Interviewer: What surface does this nanobody cover on its target, a bacterial HTH merR-type domain-containing protein?

Designer: A mostly helical patch with a short stretch of loop, where leucines and a tyrosine lie among polar and charged side chains.

Interviewer: The target's sequence is: MKIGEITNKTNLPASTLRYYEKKGLLKVDRDKNGRRYYKESDIEWIKFIRRLKETGMLIKDIQHYSELRYVGSITMPERLQILQLHRNYVLEQQLKWTEYLQNLDDKIEFYQQSIKNMTKHNL

The nanobody starts as: QVQLQESGGGLVQAGGSLRLSCAASGRTDSILLMGWFRQAPGKEREFVATIFRISGGPYYTDSVKGRFTISRDNAKNTVYLQMNSLKPDDTAVYYCAATSSPSVLIYYEDNWDYWGQGTQVTVSS

A model of the two together, with the target as the first chain:
Amino acid sequence: MKIGEITNKTNLPASTLRYYEKKGLLKVDRDKNGRRYYKESDIEWIKFIRRLKETGMLIKDIQHYSELRYVGSITMPERLQILQLHRNYVLEQQLKWTEYLQNLDDKIEFYQQSIKNMTKHNL
Amino acid sequence: QVQLQESGGGLVQAGGSLRLSCAASGRTDSILLMGWFRQAPGKEREFVATIFRISGGPYYTDSVKGRFTISRDNAKNTVYLQMNSLKPDDTAVYYCAATSSPSVLIYYEDNWDYWGQGTQVTVSS
Repeated sequence: MKIGEITNKTNLPASTLRYYEKKGLLKVDRDKNGRRYYKESDIEWIKFIRRLKETGMLIKDIQHYSELRYVGSITMPERLQILQLHRNYVLEQQLKWTEYLQNLDDKIEFYQQSIKNMTKHNL
Repeated sequence: QVQLQESGGGLVQAGGSLRLSCAASGRTDSILLMGWFRQAPGKEREFVATIFRISGGPYYTDSVKGRFTISRDNAKNTVYLQMNSLKPDDTAVYYCAATSSPSVLIYYEDNWDYWGQGTQVTVSS
């Protein structure tokens, strides 16, 4: 399929897909006219690359994962270990953001009490 | 800046045990991983073990699985490596390492930002 069709099926801009190719995350064949040609299997792979990026995986780590994926099923144990390590990183970030939210809530509560006290004193 | 200080190395007979400690000091609030590498004479430095601060999930190189245990005391910014059933092949300089990098490439020393001076472990037959 051409770049226009794959952008619709993945809901990603063409610039993002060209970036994935430039970084070696996605191998893209060319047709006889030199235009990019994508496989049906690329749809789910592109969506997965997006999820890895959105969860904070470094480009170099996604490149390594991609190299293993293109080798084939023999590398599945290595790819599983990569995702397990990444899962632990995502958990670390989740717990940090939980702490950040608590700190924000404490500050909001401080201002709410301060405003309430100001209203009482003015009455 | 983070400084790492190892302790607990020494000479032990095969089958024996040692416990290594590594204390982190300085700007430790950004550290994601602490762990251990080792370097035997004439060999490249190799990954041994690591642990995440909260999510846990200790990771070991295959040759030490079931014999070594990594643990972490977050209040002290310290990691421990309990080494049991030691073999002569475990003889190496053991390095504490730390990183703030979220990289999953934990086996590669280049992905680790801070290093200790190393502690010698010698296992005699």

How should we read the results?

Designer: All structures and binding effects are computed, and none has been checked by experiment. Each design adds mutations to the best so far, called the reference. Numbering runs sequentially along each chain, without an antibody scheme.

Interviewer: What comes of I54->R and P58->A in the binder's CDR2?

Designer: The modelled interface improves, and this design becomes the reference. R54 keeps isoleucine's backbone hydrogen bond to target E92 and its packing against E92 and L95. Longer and positively charged, it also reaches target K96 and forms a salt bridge with E99. Position 58 makes no lasting contact either way, so arginine is the likelier cause, though the mutations aren't separated.

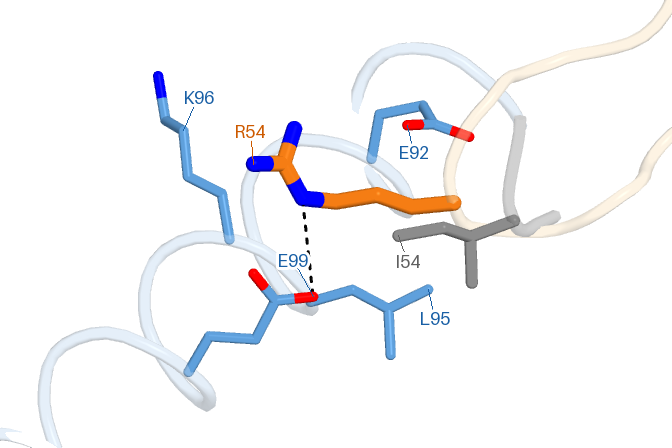
I54->R, with the old side chain gray, the new one orange, and target E92, L95, K96 and E99 blue. Here and below, any dashes link polar atoms that lie close in one sampled model; the description keeps to bonds found in a majority of the models.

Interviewer: And L32->T, R54->D and V104->F, one in each CDR?

Designer: That design is far less likely to bind, by the model. It has no reliable placement, so I can only reason from the old contacts. Threonine puts a polar group where leucine meets target Y89, aspartate reverses the charge facing E99, and phenylalanine may crowd valine's niche among target D61, I82, L85 and H86.

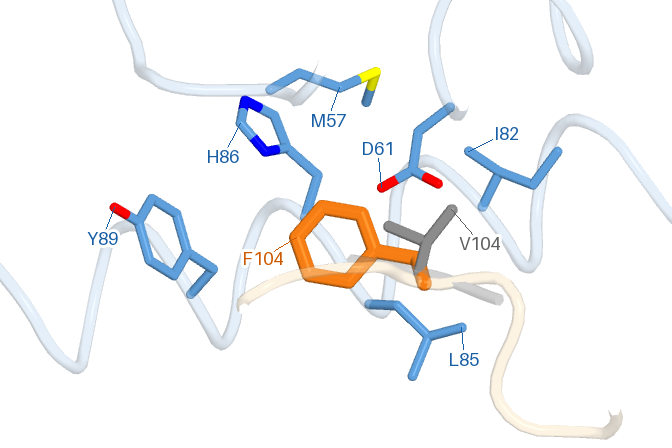
V104->F beside target M57, D61, I82, L85, H86 and Y89.

Interviewer: What about S55->D in CDR2, with S103->F and L105->W in CDR3?

Designer: It comes out far behind in the prediction, with no dependable binding arrangement. In the reference, S55 hydrogen-bonds to target N88 and E92, S103 bonds to D61, and L105 rests against H64. Aspartate could repel E92, phenylalanine lacks serine's hydroxyl, and tryptophan needs more room. Any of these might contribute.

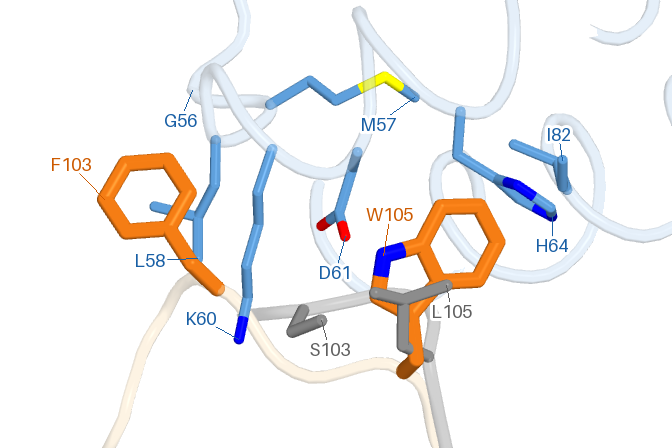
L105->W and S103->F, with the variant overlaid on the earlier pose, near target G56, M57, L58, K60, D61, H64 and I82.

Interviewer: How do F52->Q and S55->A fare in CDR2?

Designer: The modelled interaction gets much weaker, and the binder's position becomes uncertain. Glutamine replaces a ring lying against target N88 and E92, while alanine removes the hydroxyl that bonds to those same residues. Losing packing and polar anchoring together plausibly loosens this loop's hold.

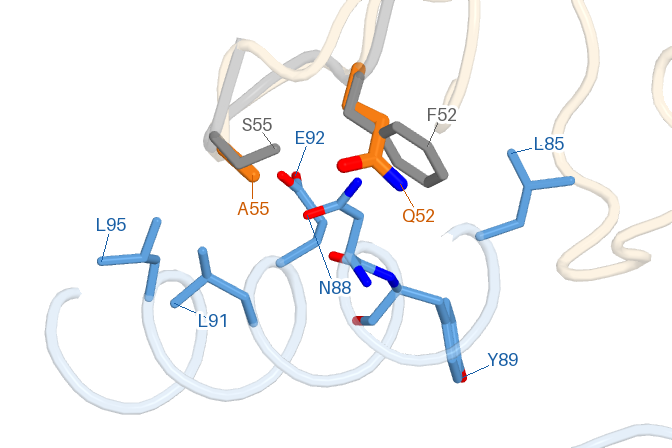
S55->A and F52->Q with target L85, N88, Y89, L91, E92 and L95.

Interviewer: Suppose CDR2 takes F52->N and R54->Y, and CDR3 takes P102->F?

Designer: The design is predicted to bind far more weakly, and no convincing complex emerges. It gives up the ring at 52 and the charge that pairs with target E99, while replacing a proline that touches target L58 and Y89. I can't divide the effect among them.

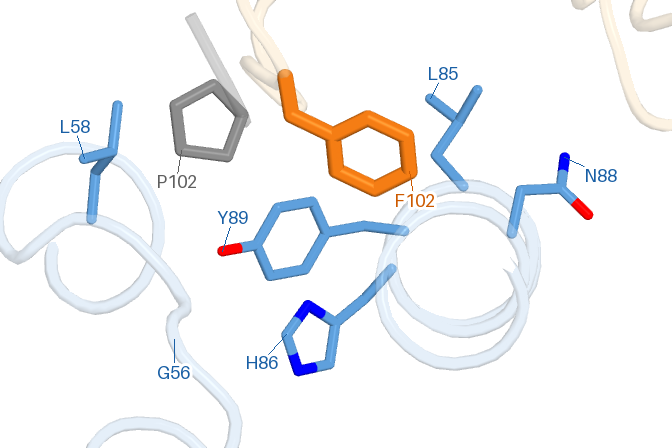
P102->F near target G56, L58, L85, H86, N88 and Y89.

Interviewer: What happens with R54->D and G56->T in the binder's CDR2?

Designer: The modelled interface deteriorates. D54 retains the backbone hydrogen bond to target E92, but loses the packing against L95 and K96 and the salt bridge to E99. It also sets a negative charge beside E92. Binder residue 56 only grazes E92 as either glycine or threonine, which points toward the short, acidic aspartate as the problem.

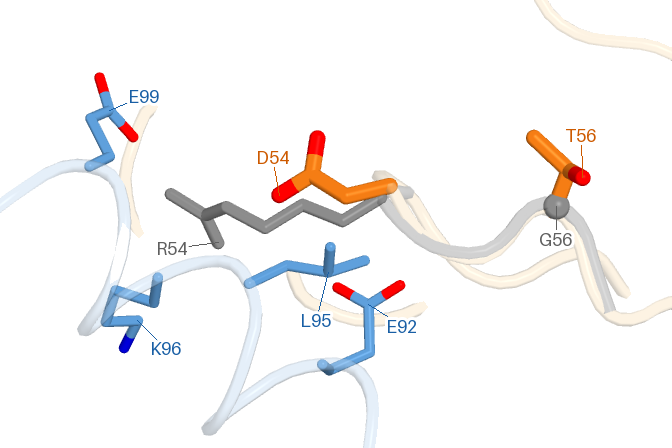
R54->D and G56->T alongside target E92, L95, K96 and E99.

Interviewer: And S101->T, L105->I and Y107->L, all in CDR3?

Designer: They come out behind in the prediction. Position 101 still just brushes target L58, and I105 keeps the contact with H64 while adding D61. Leucine at 107, however, loses tyrosine's hydrogen bond and packing with target Q81. That is the visible loss, although the branched threonine and isoleucine could also constrain the loop.

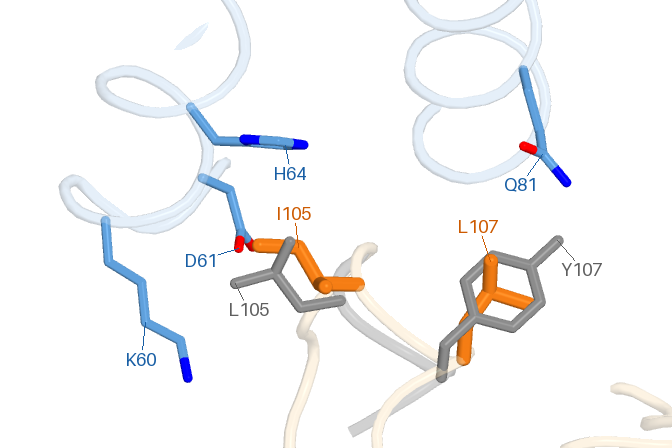
L105->I and Y107->L with target K60, D61, H64 and Q81.

Interviewer: What does P102->F do alone?

Designer: This design is predicted to bind more tightly and becomes the reference. Where proline touches target L58 and Y89, phenylalanine lies against L85 and Y89. Its broad nonpolar ring probably covers that hydrophobic patch better, even though binder S55 loses its side-chain hydrogen bond to E92. The earlier setback involving P102->F therefore seems to depend on the accompanying mutations at 52 and 54.

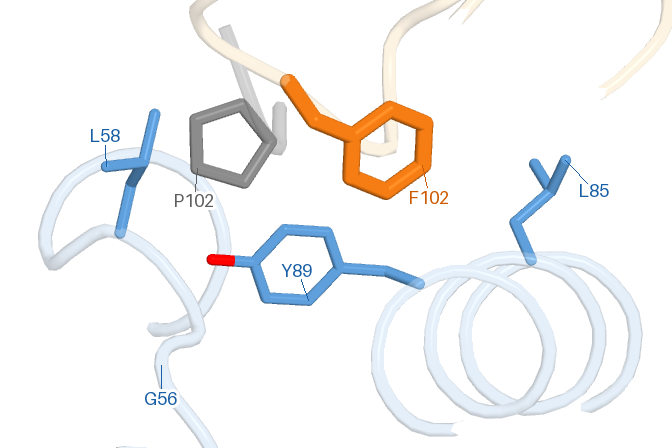
P102->F beside target G56, L58, L85 and Y89.

Interviewer: Back in CDR2, how about R54->Y with S55->P?

Designer: The modelled interface deteriorates sharply. Y54 hydrogen-bonds to target N88 and lies against N88 and L91, abandoning arginine's contacts from E92 to E99. Proline, which has neither a hydroxyl nor a backbone NH, keeps none of serine's contacts with N88, L91 and E92. Binder F52 also leaves target Y89, suggesting that the loop sits differently.

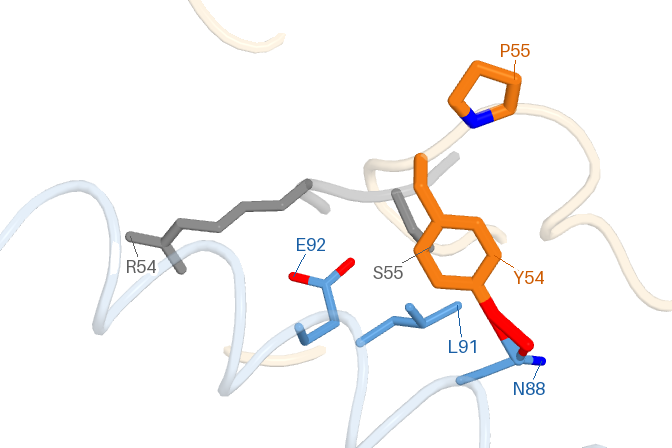
R54->Y and S55->P, with the old binder overlaid on the new pose, near target N88, L91 and E92.

Interviewer: What follows from F102->Y and S103->A in CDR3?

Designer: Binding becomes much less likely, by the model. Y102 leaves target L85, touches G56, M57, L58, D61, H86 and Y89, and hydrogen-bonds to H86. Binder L32, S55 and L105 gain contacts too. But A103 loses serine's hydrogen bond to target D61, V104 loses its backbone bond there, and F52 slips off Y89. The added contacts apparently cannot make up for those losses.

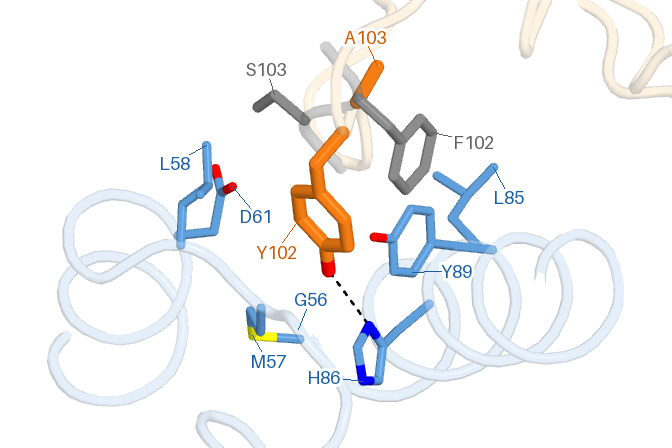
F102->Y and S103->A among target G56, M57, L58, D61, L85, H86 and Y89.

Interviewer: How does the design with F52->V and Y59->P in CDR2 compare?

Designer: Its modelled interaction gets weaker. F52 spans target N88, Y89 and E92, whereas valine reaches only E92. Proline keeps the contact with target L85, but loses tyrosine's packing against N88 and its hydrogen bonds to N88 and the Q84 backbone. Although binder F102 picks up N88, the smaller residues seem to cover this helix less well.

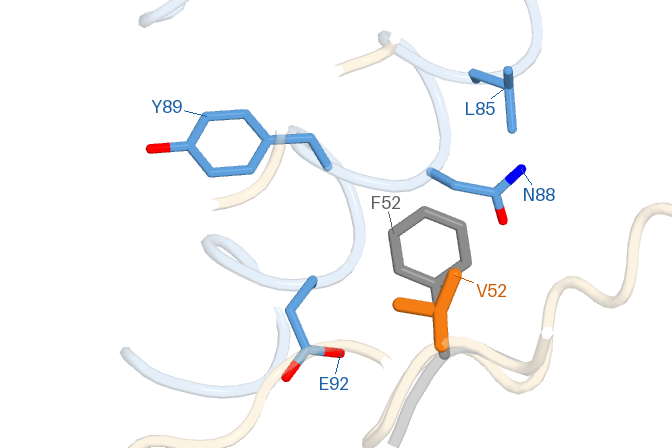
F52->V with target L85, N88, Y89 and E92.

Interviewer: And S101->Q by itself?

Designer: The prediction is essentially unchanged, so the reference stays. Neither side chain holds a contact with the target here, which fits a CDR3 position with room to vary.

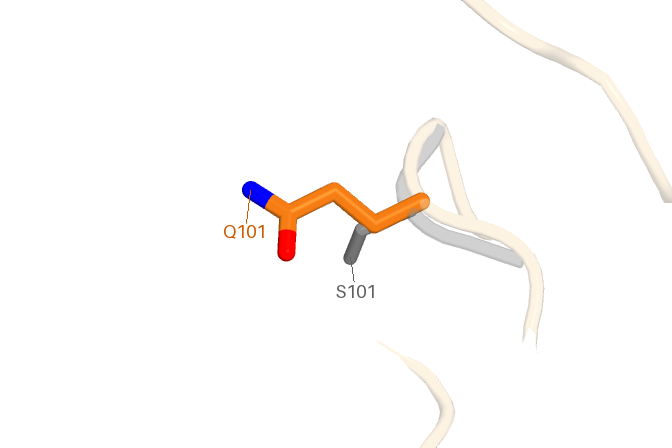
S101->Q, with no target residue near enough to show.

Interviewer: What about L32->V in CDR1, G57->I in CDR2 and Y108->L in CDR3?

Designer: This design comes out ahead in the prediction, and all three mutations enter the reference. V32 keeps leucine's contact with target Y89, while position 108 has no persistent contact before or after. I57 supplies a side chain that rests against target N88, which glycine hardly reaches. That packing may explain the gain, but no design isolates it.

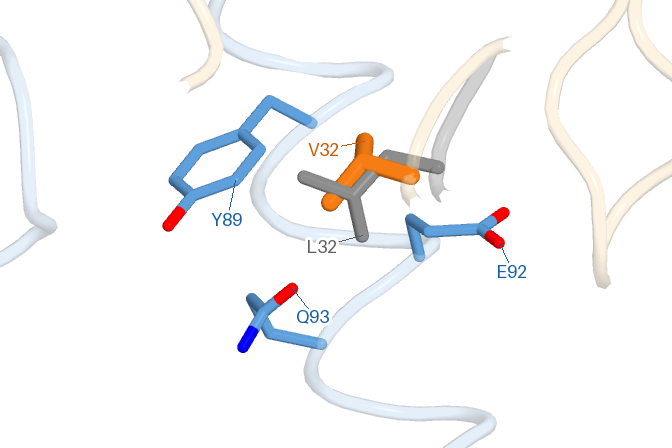
L32->V beside target Y89, E92 and Q93.

Interviewer: Where do Y59->V in CDR2 and L105->A in CDR3 leave things?

Designer: About level in the prediction, and neither is carried forward. V59 still touches target L85 but cannot make tyrosine's hydrogen bond to N88. A105 loses leucine's packing against target H64 and only skims D61. Those lost contacts appear dispensable in this background.

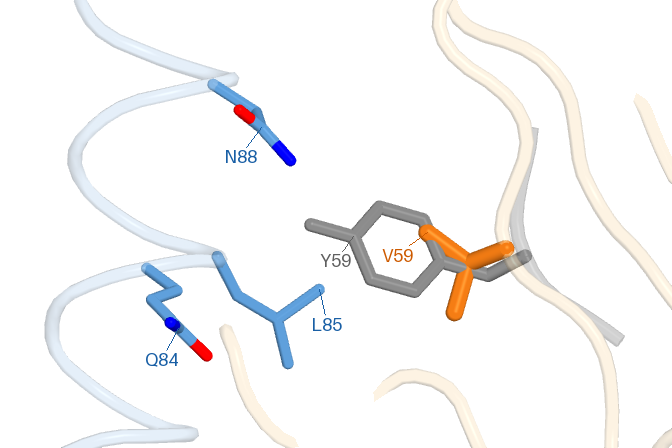
Y59->V near target Q84, L85 and N88.

Interviewer: What is the effect of F102->Y on its own?

Designer: It is predicted to bind more weakly, so phenylalanine stays. Tyrosine remains against target Y89 but trades packing with L85 for a hydrogen bond to its backbone, while binder R54 gains a salt bridge to E92. A hydroxyl may cost more to bury here than those bonds repay, which also fits the earlier design containing Y102.

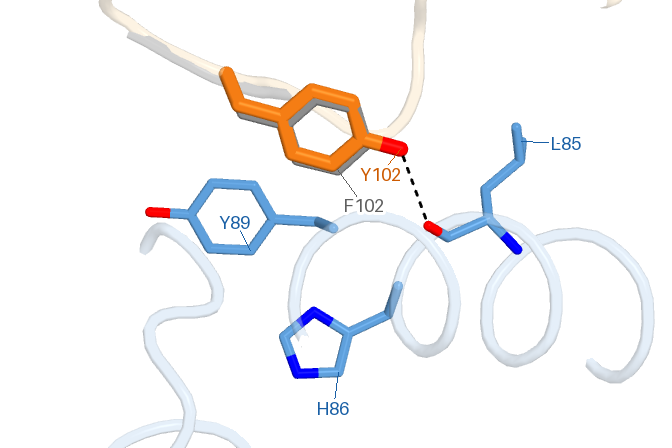
F102->Y with target L85, H86 and Y89.

Interviewer: And D29->S in CDR1 together with S101->Q in CDR3?

Designer: The modelled interaction holds about steady, and the reference is retained. Position 29 doesn't engage the target in either form. Q101 now rests against target L58, where serine has no stable contact, but this brings no evident benefit.

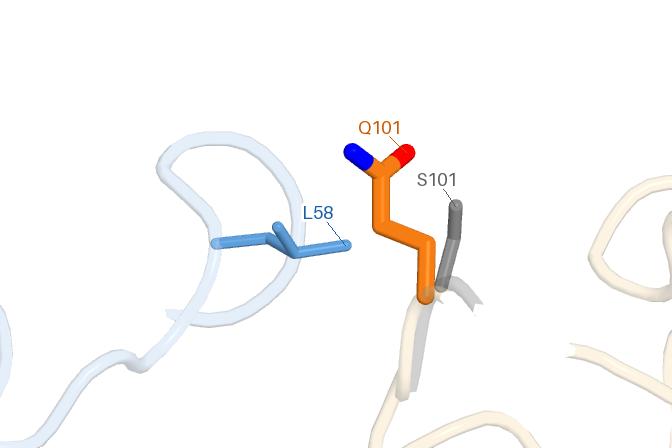
S101->Q beside target L58.

Interviewer: Which design is best overall?

Designer: The one carrying L32->V, I54->R, G57->I, P58->A, P102->F and Y108->L. It comes out far ahead of the start in the prediction, with moderate confidence in its modelled interface.

Its sequence is: QVQLQESGGGLVQAGGSLRLSCAASGRTDSIVLMGWFRQAPGKEREFVATIFRRSGIAYYTDSVKGRFTISRDNAKNTVYLQMNSLKPDDTAVYYCAATSSFSVLIYLEDNWDYWGQGTQVTVSS

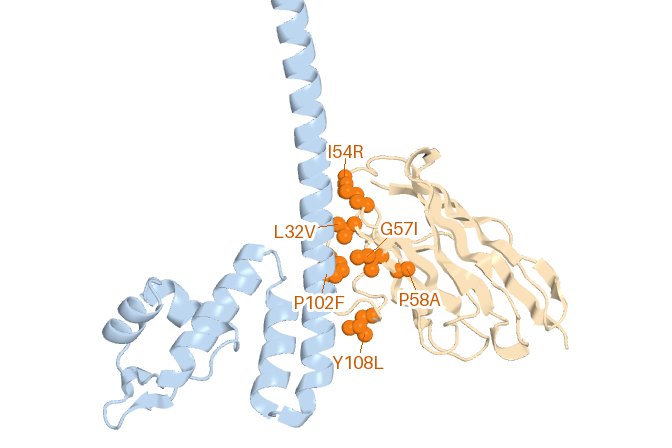
The whole final complex, with the target pale blue, the binder pale orange, and side chains that differ from the start as orange spheres.

Interviewer: So what does this target want from a binder?

Designer: In CDR2, the predictions favor a long, positive side chain at 54, lying along target L95 and K96 to reach E99. They also favor an aromatic ring at 52, a small hydrogen-bonding serine at 55 beside target E92, and possibly isoleucine at 57 against N88.

In CDR3, they favor phenylalanine at 102 on target L85 and Y89, the preference best supported by single mutations. Serine at 103 and the backbone of 104 bond to target D61, with a compact valine side chain among I82, L85 and H86. Binder positions 59, 101 and 105 look more tolerant, and either leucine or valine serves at 32.

They argue against tyrosine at 102 and, less firmly because the mutations come in groups, against aspartate or tyrosine at 54, smaller residues at 52, replacing the serines at 55 and 103, proline at 59, and bulky rings at 103 to 105.